Engineer: The target is a SnoaL-like domain-containing protein from Acrocarpospora, possibly just one domain of it: MDLHARYANAIDDGDAEAWARCFTPDGVLRTNRPLEVTGRLALRAFAESWIASRPGPSRHITWHHLVLEAELAGRCSAGLLVTTAEGVSMSYTAVYRDRFERVRAEWLLKERVVAIDRPERWER

The starting binder is a nanobody, numbered sequentially along its chain: QVQLQESGGGLVQAGGSLRLSCAASGNILDFNNMGWYRQAPGKEREFVAAIFEGLKPSYADSVKGRFTISRDNAKNTVYLQMNSLKPEDTAVYYCASLNKGYWGQGTQVTVSS

The predicted pose of the binder on its target:
Amino acid sequence: MDLHARYANAIDDGDAEAWARCFTPDGVLRTNRPLEVTGRLALRAFAESWIASRPGPSRHITWHHLVLEAELAGRCSAGLLVTTAEGVSMSYTAVYRDRFERVRAEWLLKERVVAIDRPERWER
Amino acid sequence: QVQLQESGGGLVQAGGSLRLSCAASGNILDFNNMGWYRQAPGKEREFVAAIFEGLKPSYADSVKGRFTISRDNAKNTVYLQMNSLKPEDTAVYYCASLNKGYWGQGTQVTVSS
């Protein structure tokens, strides 16, 4: 699905506007750390803060994609790699649970829930 | 139900300073992510600054170095310190909960030359 690639490329390239546009105008990002960000203006501001806060170049990766087209829903595994002067590390693994909307010929995220594995470890 | 109450607006001369406050009431999780936006007459509402838990604040390029967003979690209050104000900063400033997309009523800031 092109949407997964657009999302990952946009945030990793530092393009907060392109990243926010992967969501519907009223789209929601939700995580278990906890975070909930609703709407494109807020999503763009979140992406800008996230990009400014990362410790080095990032690569969002996703695998094991399951898309249920009739339900407009999806699930995949996700991970975040970061490169610093000390090397490359996997910052976390997670599951993405997605709800989609079709607008014209485009798939957009209505909601992405990021279920981070062992979220208590990440908060340190 | 989240309620957002802005205060601290007013009339100030160019080069001056104002501190805006946004007191929030309701569910504490709705205040983890807060922002300031502004709208000048005849223009679209624009992003000013945002603060997300655990991340560096973000700022619009036009206010970087002059404005500072901060938070007092004990008071459930977010602040916008505005220094070196310019006539272009004249607008209604809105506080927002970025978690739920809630907005305050706005506070007028007028910067005279």
């Amino acid at each position: 699905m092109d949407l997964h690639a657009r999302y990952a490329n946009a945030i990793d390239d530092g393009d907060a506007e392109a990243w926010a546009r992967c969501f519907t105008p009223d789209g929601v990002l939700r995580t278990n750390r906890p975070l909930e960000v609703t709407g494109r203006l807020a999503l763009r501001a979140f992406a800008e803060s996230w990009i400014a806060s990362r410790p080095g170049p990032s690569r969002h990766i996703t695998w094991h994609h399951l898309v249920l087209e009739a339900e407009l829903a999806g699930r995949c595994s996700a991970g975040l790699l970061v490169t610093t002067a000390e090397g490359v590390s996997m910052s976390y693994t997670a599951v993405y649970r997605d709800r989609f909307e079709r607008v014209r010929a485009e798939w957009l995220l209505k909601e992405r829930v990021v279920a981070i594995d062992r979220p208590e470890r990440w908060e340190r | 139900q989240v309620q957002l109450q802005e205060s601290g607006g007013g009339l100030v001369q160019a080069g001056g300073s104002l501190r805006l406050s946004c007191a929030a009431s309701g569910n504490i999780l709705d205040f983890n992510n807060m922002g300031w936006y502004r709208q000048a007459p005849g223009k679209e509402r624009e992003f000013v600054a945002a603060i997300f838990e655990g991340l560096k604040p973000s700022y619009a390029d036009s206010v970087k170095g002059r404005f500072t967003i901060s938070r007092d979690n004990a008071k459930n209050t977010v602040y916008l310190q505005m220094n070196s104000l310019k006539p272009e900063d004249t607008a209604v400033y809105y506080c927002a909960s970025l978690n739920k997309g809630y907005w305050g009523q706005g506070t007028q800031v007028t910067v005279s030359s």

Where do they meet?

Analyst: Every structure and outcome here reflects a prediction model's reading of the interface, with nothing measured in a lab. The site spans a target helix, Leu41 to Ser53, and the neighboring strand, Leu35 to Thr38. The binder's CDR2 meets the helix through Phe52, Leu55, Lys56 and Ser58, helped by framework Tyr37 and Phe47. In CDR3, Leu98, Asn99 and Lys100 engage the strand.

Engineer: What does Asn33Arg/Lys56Ile/Gly101Ala do?

Analyst: It is predicted to be very harmful, and the binder can no longer be placed reliably. Asn33 in CDR1 only grazes the target strand, and Gly101 has no steady partner. The Lys56 side chain hydrogen-bonds to the backbone of target Ala52, which isoleucine cannot do, though a bulky Arg33 could also be responsible.

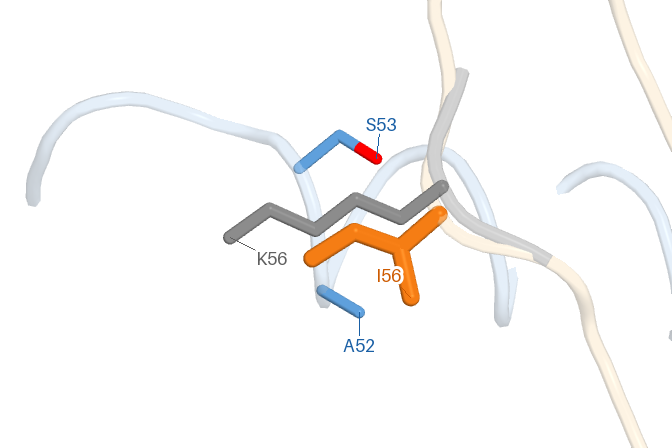
Lys56Ile beside target Ala52 and Ser53, with the old side chain gray, the new one orange and target residues blue. Here and below, any dashes link polar atoms that lie close in one sampled model; some don't hold up in repeat predictions, and the text doesn't count them.

Engineer: And Ser58Asp/Leu98Pro, also from the starting design?

Analyst: The calculation strongly disfavors it and finds no dependable arrangement. Ser58 hydrogen-bonds to target Ala45 and Ser49, and aspartate would put negative charge beside target Glu48. Leu98 pairs backbone to backbone with target Thr38, which proline, lacking an amide hydrogen, may disrupt.

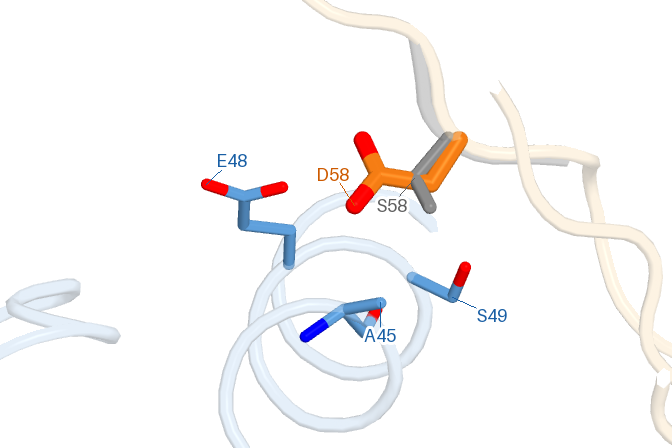
Ser58Asp overlaid on the earlier pose, with target Ala45, Glu48 and Ser49.

Engineer: How does Asn99Ser/Gly101Ala fare?

Analyst: It is computed to be favorable and becomes the best design so far. Ser99 gives up asparagine's hydrogen bond to the backbone of target Glu36 and rests against that residue instead, keeping its own backbone bond to Thr38. Ala101 has no steady contact, and binder Tyr37 loses its hydrogen bond to target Leu41. The contacts don't readily explain the gain; perhaps the CDR3 loop settles better.

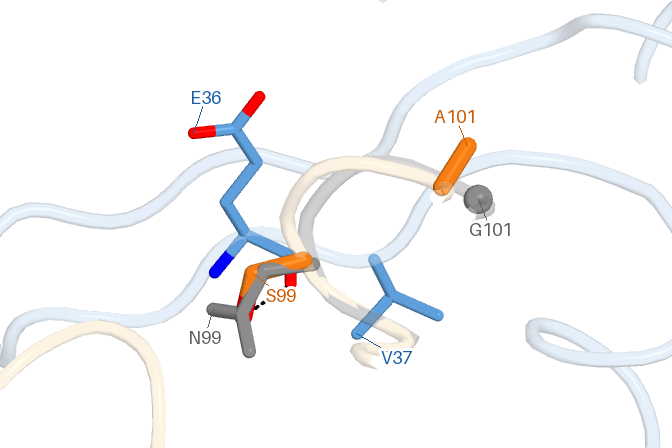
Asn99Ser and Gly101Ala, with target Glu36 and Val37.

Engineer: With those kept, what about Ile28Thr/Phe31Ile/Asn33Asp in CDR1?

Analyst: That step is far inferior by the score. Binder positions 28 and 31 have no steady target contact before or after, and Asp33 leans on target Leu35 as the asparagine does. Only minor packing shifts appear in CDR2, so the contacts leave the drop unexplained.

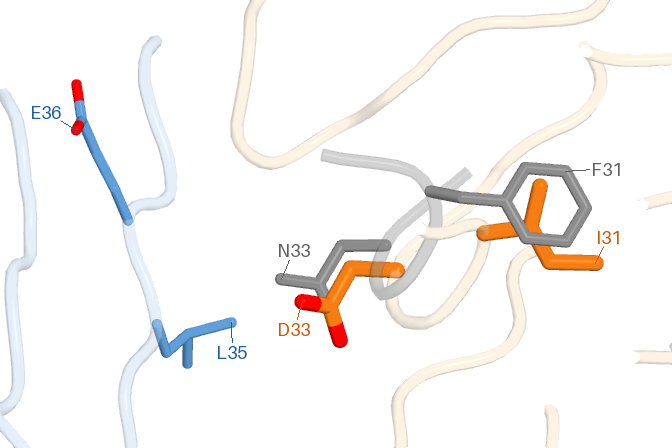
Asn33Asp and Phe31Ile, with target Leu35 and Glu36.

Engineer: Suppose the pair is Asn33Asp/Phe52Val?

Analyst: It is predicted to destabilize the complex severely, leaving the binding mode uncertain. The binder's Phe52 ring covers target Ala45, Phe46 and Ser49, and valine offers less surface. Position 33 meanwhile gains a charge beside the target's hydrophobic Leu35. Neither mutation can be singled out.

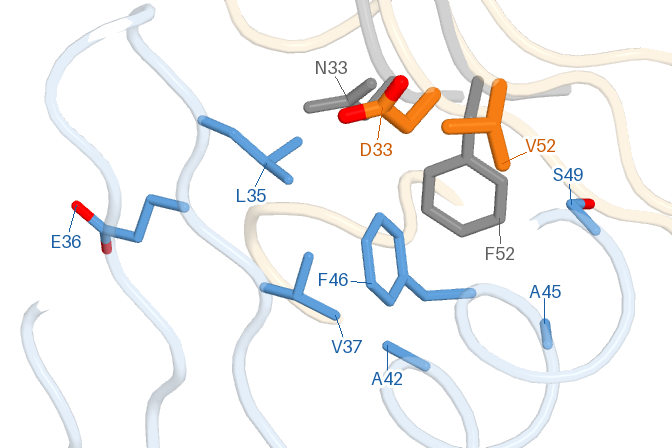
Phe52Val and Asn33Asp, with target residues including Leu35, Ala45, Phe46 and Ser49.

Engineer: And Asn33Asp/Ser58Ala?

Analyst: This is computed to be highly unfavorable, again without a trustworthy placement. Alanine lacks the hydroxyl that links binder Ser58 to target Ser49 and the Ala45 backbone. But Asn33Asp is shared with the previous two steps, so it may be what this version of the binder tolerates poorly.

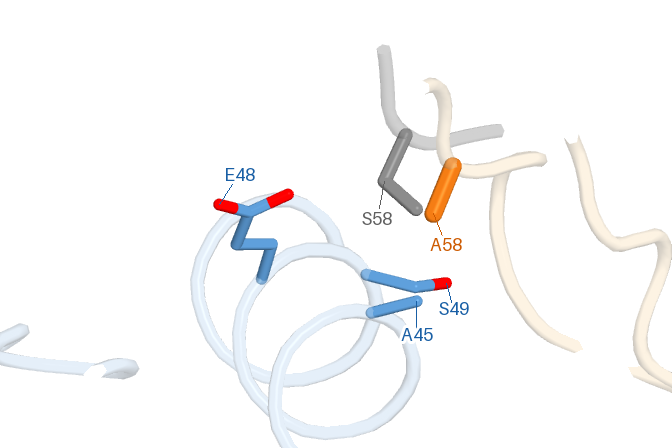
Ser58Ala, with target Ala45, Glu48 and Ser49.

Engineer: What happens with Pro57Tyr/Ser58Gly/Ser99Pro?

Analyst: It is heavily disfavored by the calculation, and no clear complex emerges. Binder Pro57 only brushes target Ser49, but replacing it while putting glycine next door could loosen CDR2. In CDR3, proline may disturb the backbone bond between binder position 99 and target Thr38.

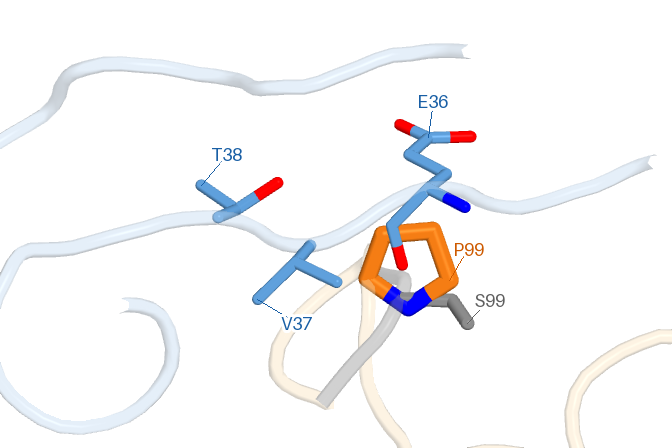
Ser99Pro overlaid on the earlier pose, with target Glu36, Val37 and Thr38.

Engineer: How about Pro57Arg/Tyr59Met/Ser99Ala?

Analyst: The prediction is that it is very harmful, with the binder's position unresolved. Alanine could in principle keep the backbone bond to target Thr38, while binder Pro57 and Tyr59 merely skim Ser49 and Glu48 on the helix. Those contacts explain little, although losing proline's rigidity might change the shape of CDR2.

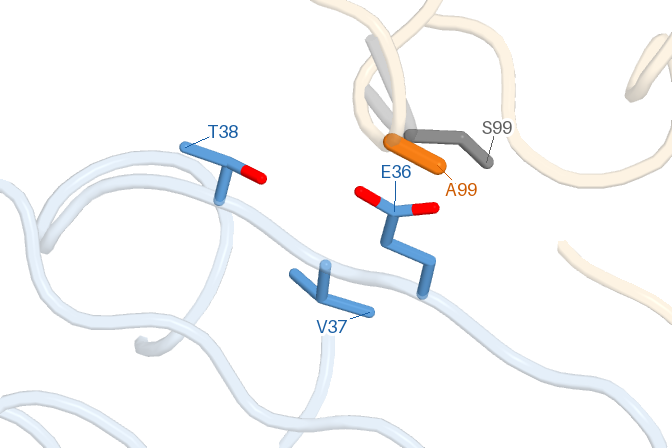
Ser99Ala overlaid on the earlier pose, with target Glu36, Val37 and Thr38.

Engineer: What if the step is Phe52Val/Ser58Ala?

Analyst: That pair is predicted to stabilize the complex, and it becomes the best design so far. Val52 lets go of target Ala45 but still touches Phe46 and Ser49. Ala58 trades serine's hydrogen bonds for packing against target Glu48 and Ser49. Elsewhere, binder Ala50 reaches target Ala45, binder Arg45 meets Leu41, and Lys56 lies against Ser53.

Two smaller side chains may let the helix sit more snugly. Each fared badly alongside Asn33Asp, so the accompanying mutations matter.

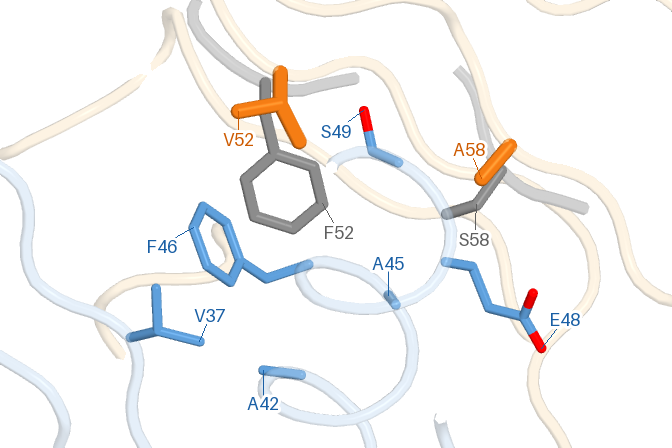
Phe52Val and Ser58Ala, with target residues including Ala45, Phe46, Glu48 and Ser49.

Engineer: Building on that, what does Ile28Thr/Phe31Ile/Val52Thr give?

Analyst: A design much inferior by the score. Thr52 keeps target Phe46 but loses Ser49, and its hydroxyl may suit that aromatic neighbor less well than valine's methyl. Binder positions 28 and 31 still make no steady contact. Phe31Ile also appears in the earlier CDR1 setback, so the phenylalanine might support that loop.

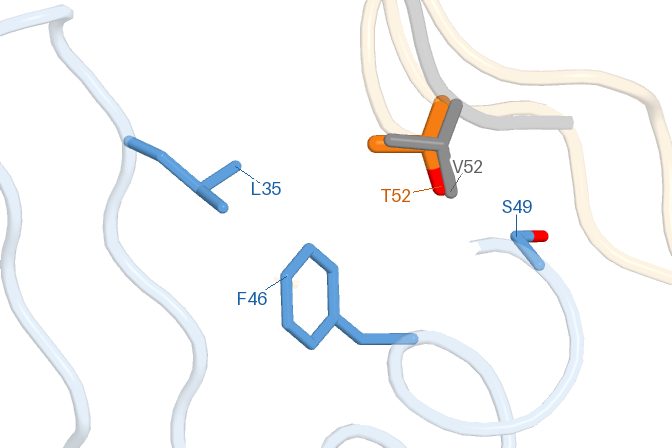
Val52Thr, with target Leu35, Phe46 and Ser49.

Engineer: And the conservative pair Lys56Arg/Leu98Val?

Analyst: It is predicted to destabilize the complex greatly, and no convincing fit remains. Binder Lys56 lies against target Ala52 and Ser53, with backbone bonds to Ser49 and Ser53; arginine keeps the charge but has a broader tip. Valine is shorter than Leu98 and branches nearer the backbone, which could weaken packing with target Ala42 or the pairing with Thr38.

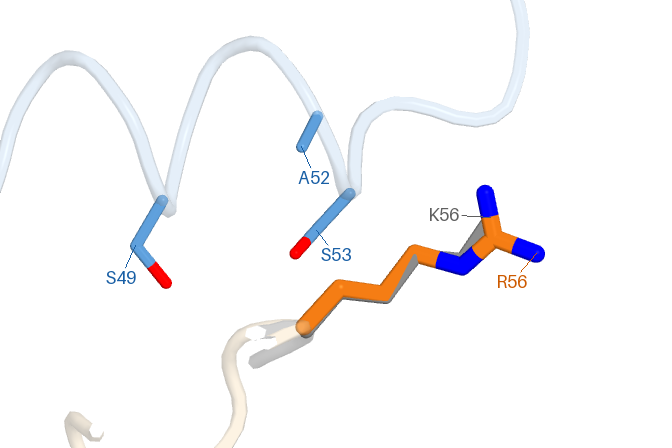
Lys56Arg overlaid on the earlier pose, with target Ser49, Ala52 and Ser53.

Engineer: What about Val52Lys/Ala58Arg?

Analyst: The calculation disfavors it by a wide margin and cannot settle on a pose. The binder's Val52 and Ala58 sit directly against target Phe46, Glu48 and Ser49. Arginine might seem a natural partner for Glu48, but long, charged side chains probably lack room here, and lysine would risk burying its charge beside Phe46.

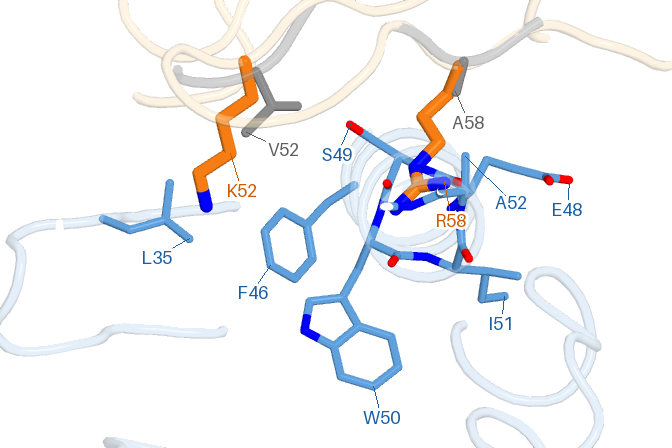
Ala58Arg and Val52Lys overlaid on the earlier pose, with target residues including Phe46, Glu48 and Ser49.

Engineer: How does Asp30Tyr/Leu55Arg turn out?

Analyst: It is computed to be very unfavorable, with the docking left in doubt. Binder Asp30 has only a glancing contact with target Glu36, whereas Leu55 nestles against Ser49, Trp50 and Ser53. Replacing a hydrophobic partner of that tryptophan with a charged one is a plausible cause, though Tyr30 could contribute.

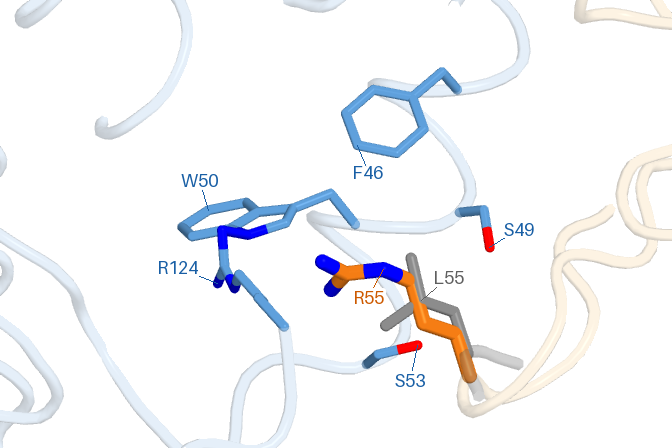
Leu55Arg, with target Phe46, Ser49, Trp50, Ser53 and Arg124.

Engineer: What comes of Ile28Thr/Leu29Ser/Asn33Asp?

Analyst: This step is predicted to be helpful and is carried forward as the best design so far. Where Asn33 grazes target Leu35, Asp33 forms a salt bridge with Arg124, in a loop at the end of the target sequence. The backbone of binder Glu53 also bonds to that arginine, while Leu98 gains target Phe46 and Trp103 gains Leu41. Thr28 and Ser29 make no steady contact.

The bridge is a likely contributor, but it is absent from the earlier Asp33 variant with a usable pose. The smaller CDR2 residues or the changed CDR1 may make it possible.

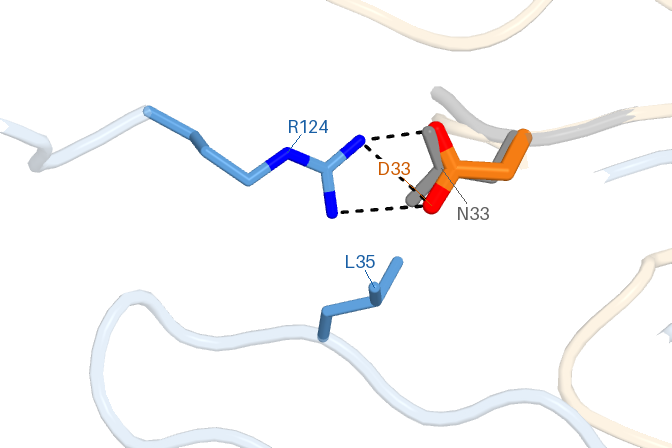
Asn33Asp, with target Leu35 and Arg124.

Engineer: From there, what does Pro57Val/Leu98Ile do?

Analyst: It is strongly disfavored by the calculation, which yields no reliable placement. Binder Leu98 now touches target Ala42 and Phe46 as well as pairing with Thr38. Isoleucine, like valine, branches near the backbone and may fit poorly. Losing Pro57, which lightly touches target Ser49 and Ala52, could equally unsettle CDR2.

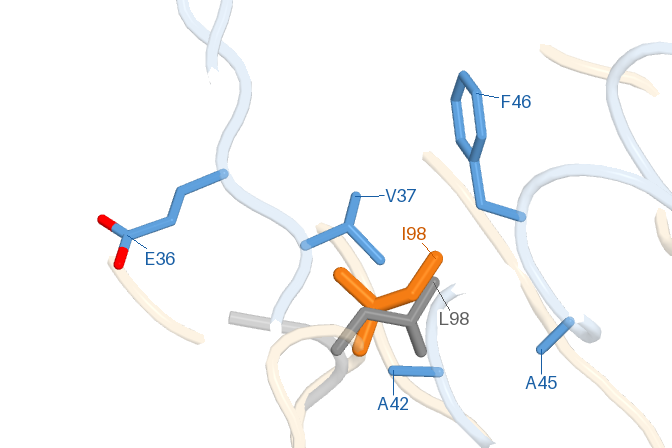
Leu98Ile overlaid on the earlier pose, with target residues including Val37, Ala42 and Phe46.

Engineer: And Asp33Asn/Val52Ile?

Analyst: That one is inferior by the score, though less drastically. Ile52 keeps valine's contacts with target Phe46 and Ser49, but neutral Asn33 loses the salt bridge to Arg124, and binder Glu53 loses its bond there too. Binder Phe47 and Ala50 slip off target Arg44 and Ala45, respectively. The missing charge probably matters, and the larger isoleucine may also nudge the helix away.

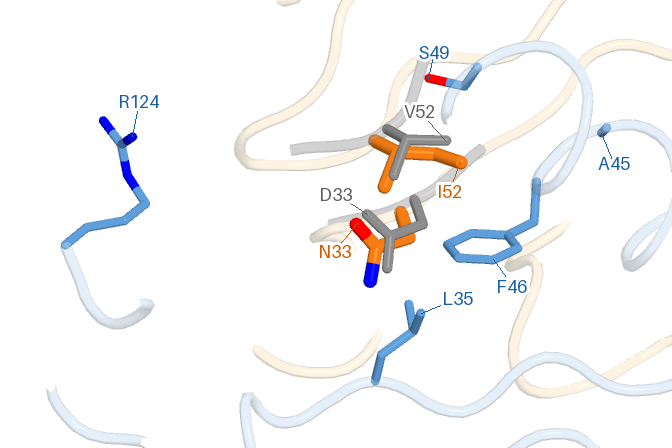
Val52Ile and Asp33Asn, with target Leu35, Ala45, Phe46, Ser49 and Arg124.

Engineer: What about Asp33Thr/Leu55Phe?

Analyst: It is predicted to be markedly harmful. Phe55 adds target Phe46 to leucine's contacts, but Thr33 only grazes Leu35, and the links to Arg124 vanish. Binder Lys100 gains a salt bridge with target Glu36 while approaching the like charge of target Arg30. Binder Tyr37 regains its bond to Leu41, but Arg45 and Phe47 in the framework each lose some helix packing. The new contacts apparently fail to offset the losses.

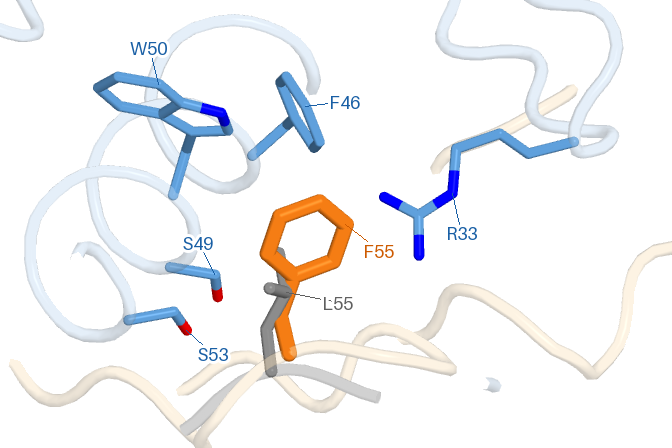
Leu55Phe, with target residues including Phe46, Ser49, Trp50 and Ser53.

Engineer: Which design is best overall?

Analyst: The one carrying Ile28Thr/Leu29Ser/Asn33Asp/Phe52Val/Ser58Ala/Asn99Ser/Gly101Ala, far superior to the start by the score and with a confidently predicted interface: QVQLQESGGGLVQAGGSLRLSCAASGNTSDFNDMGWYRQAPGKEREFVAAIVEGLKPAYADSVKGRFTISRDNAKNTVYLQMNSLKPEDTAVYYCASLSKAYWGQGTQVTVSS

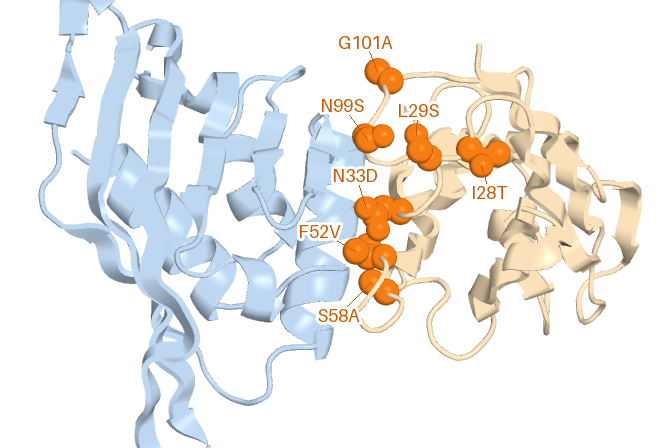
The whole final complex, target pale blue and binder pale orange, with side chains that differ from the start as orange spheres.

Engineer: So what does this target want from a binder?

Analyst: The predictions favor close, largely nonpolar packing along its helix. That means compact binder side chains at Ala50, Val52 and Ala58, Leu55 against target Trp50, and Lys56 beside Ala52 and Ser53. Framework Tyr37, Arg45 and Trp103 surround target Leu41, while Phe47 covers Arg44, Ala45 and Glu48.

At the strand, they favor backbone bonds to target Thr38 from binder Leu98 and Ser99, with the leucine reaching Ala42 and Phe46. An aspartate at binder position 33 is favored when it can reach target Arg124.

They disfavor designs with charged residues at binder positions 52, 55 or 58, proline at 98 or 99, valine or isoleucine at 98, or replacements for Phe31 or Pro57. Every mutation comes with others, so these preferences are inferences from combinations.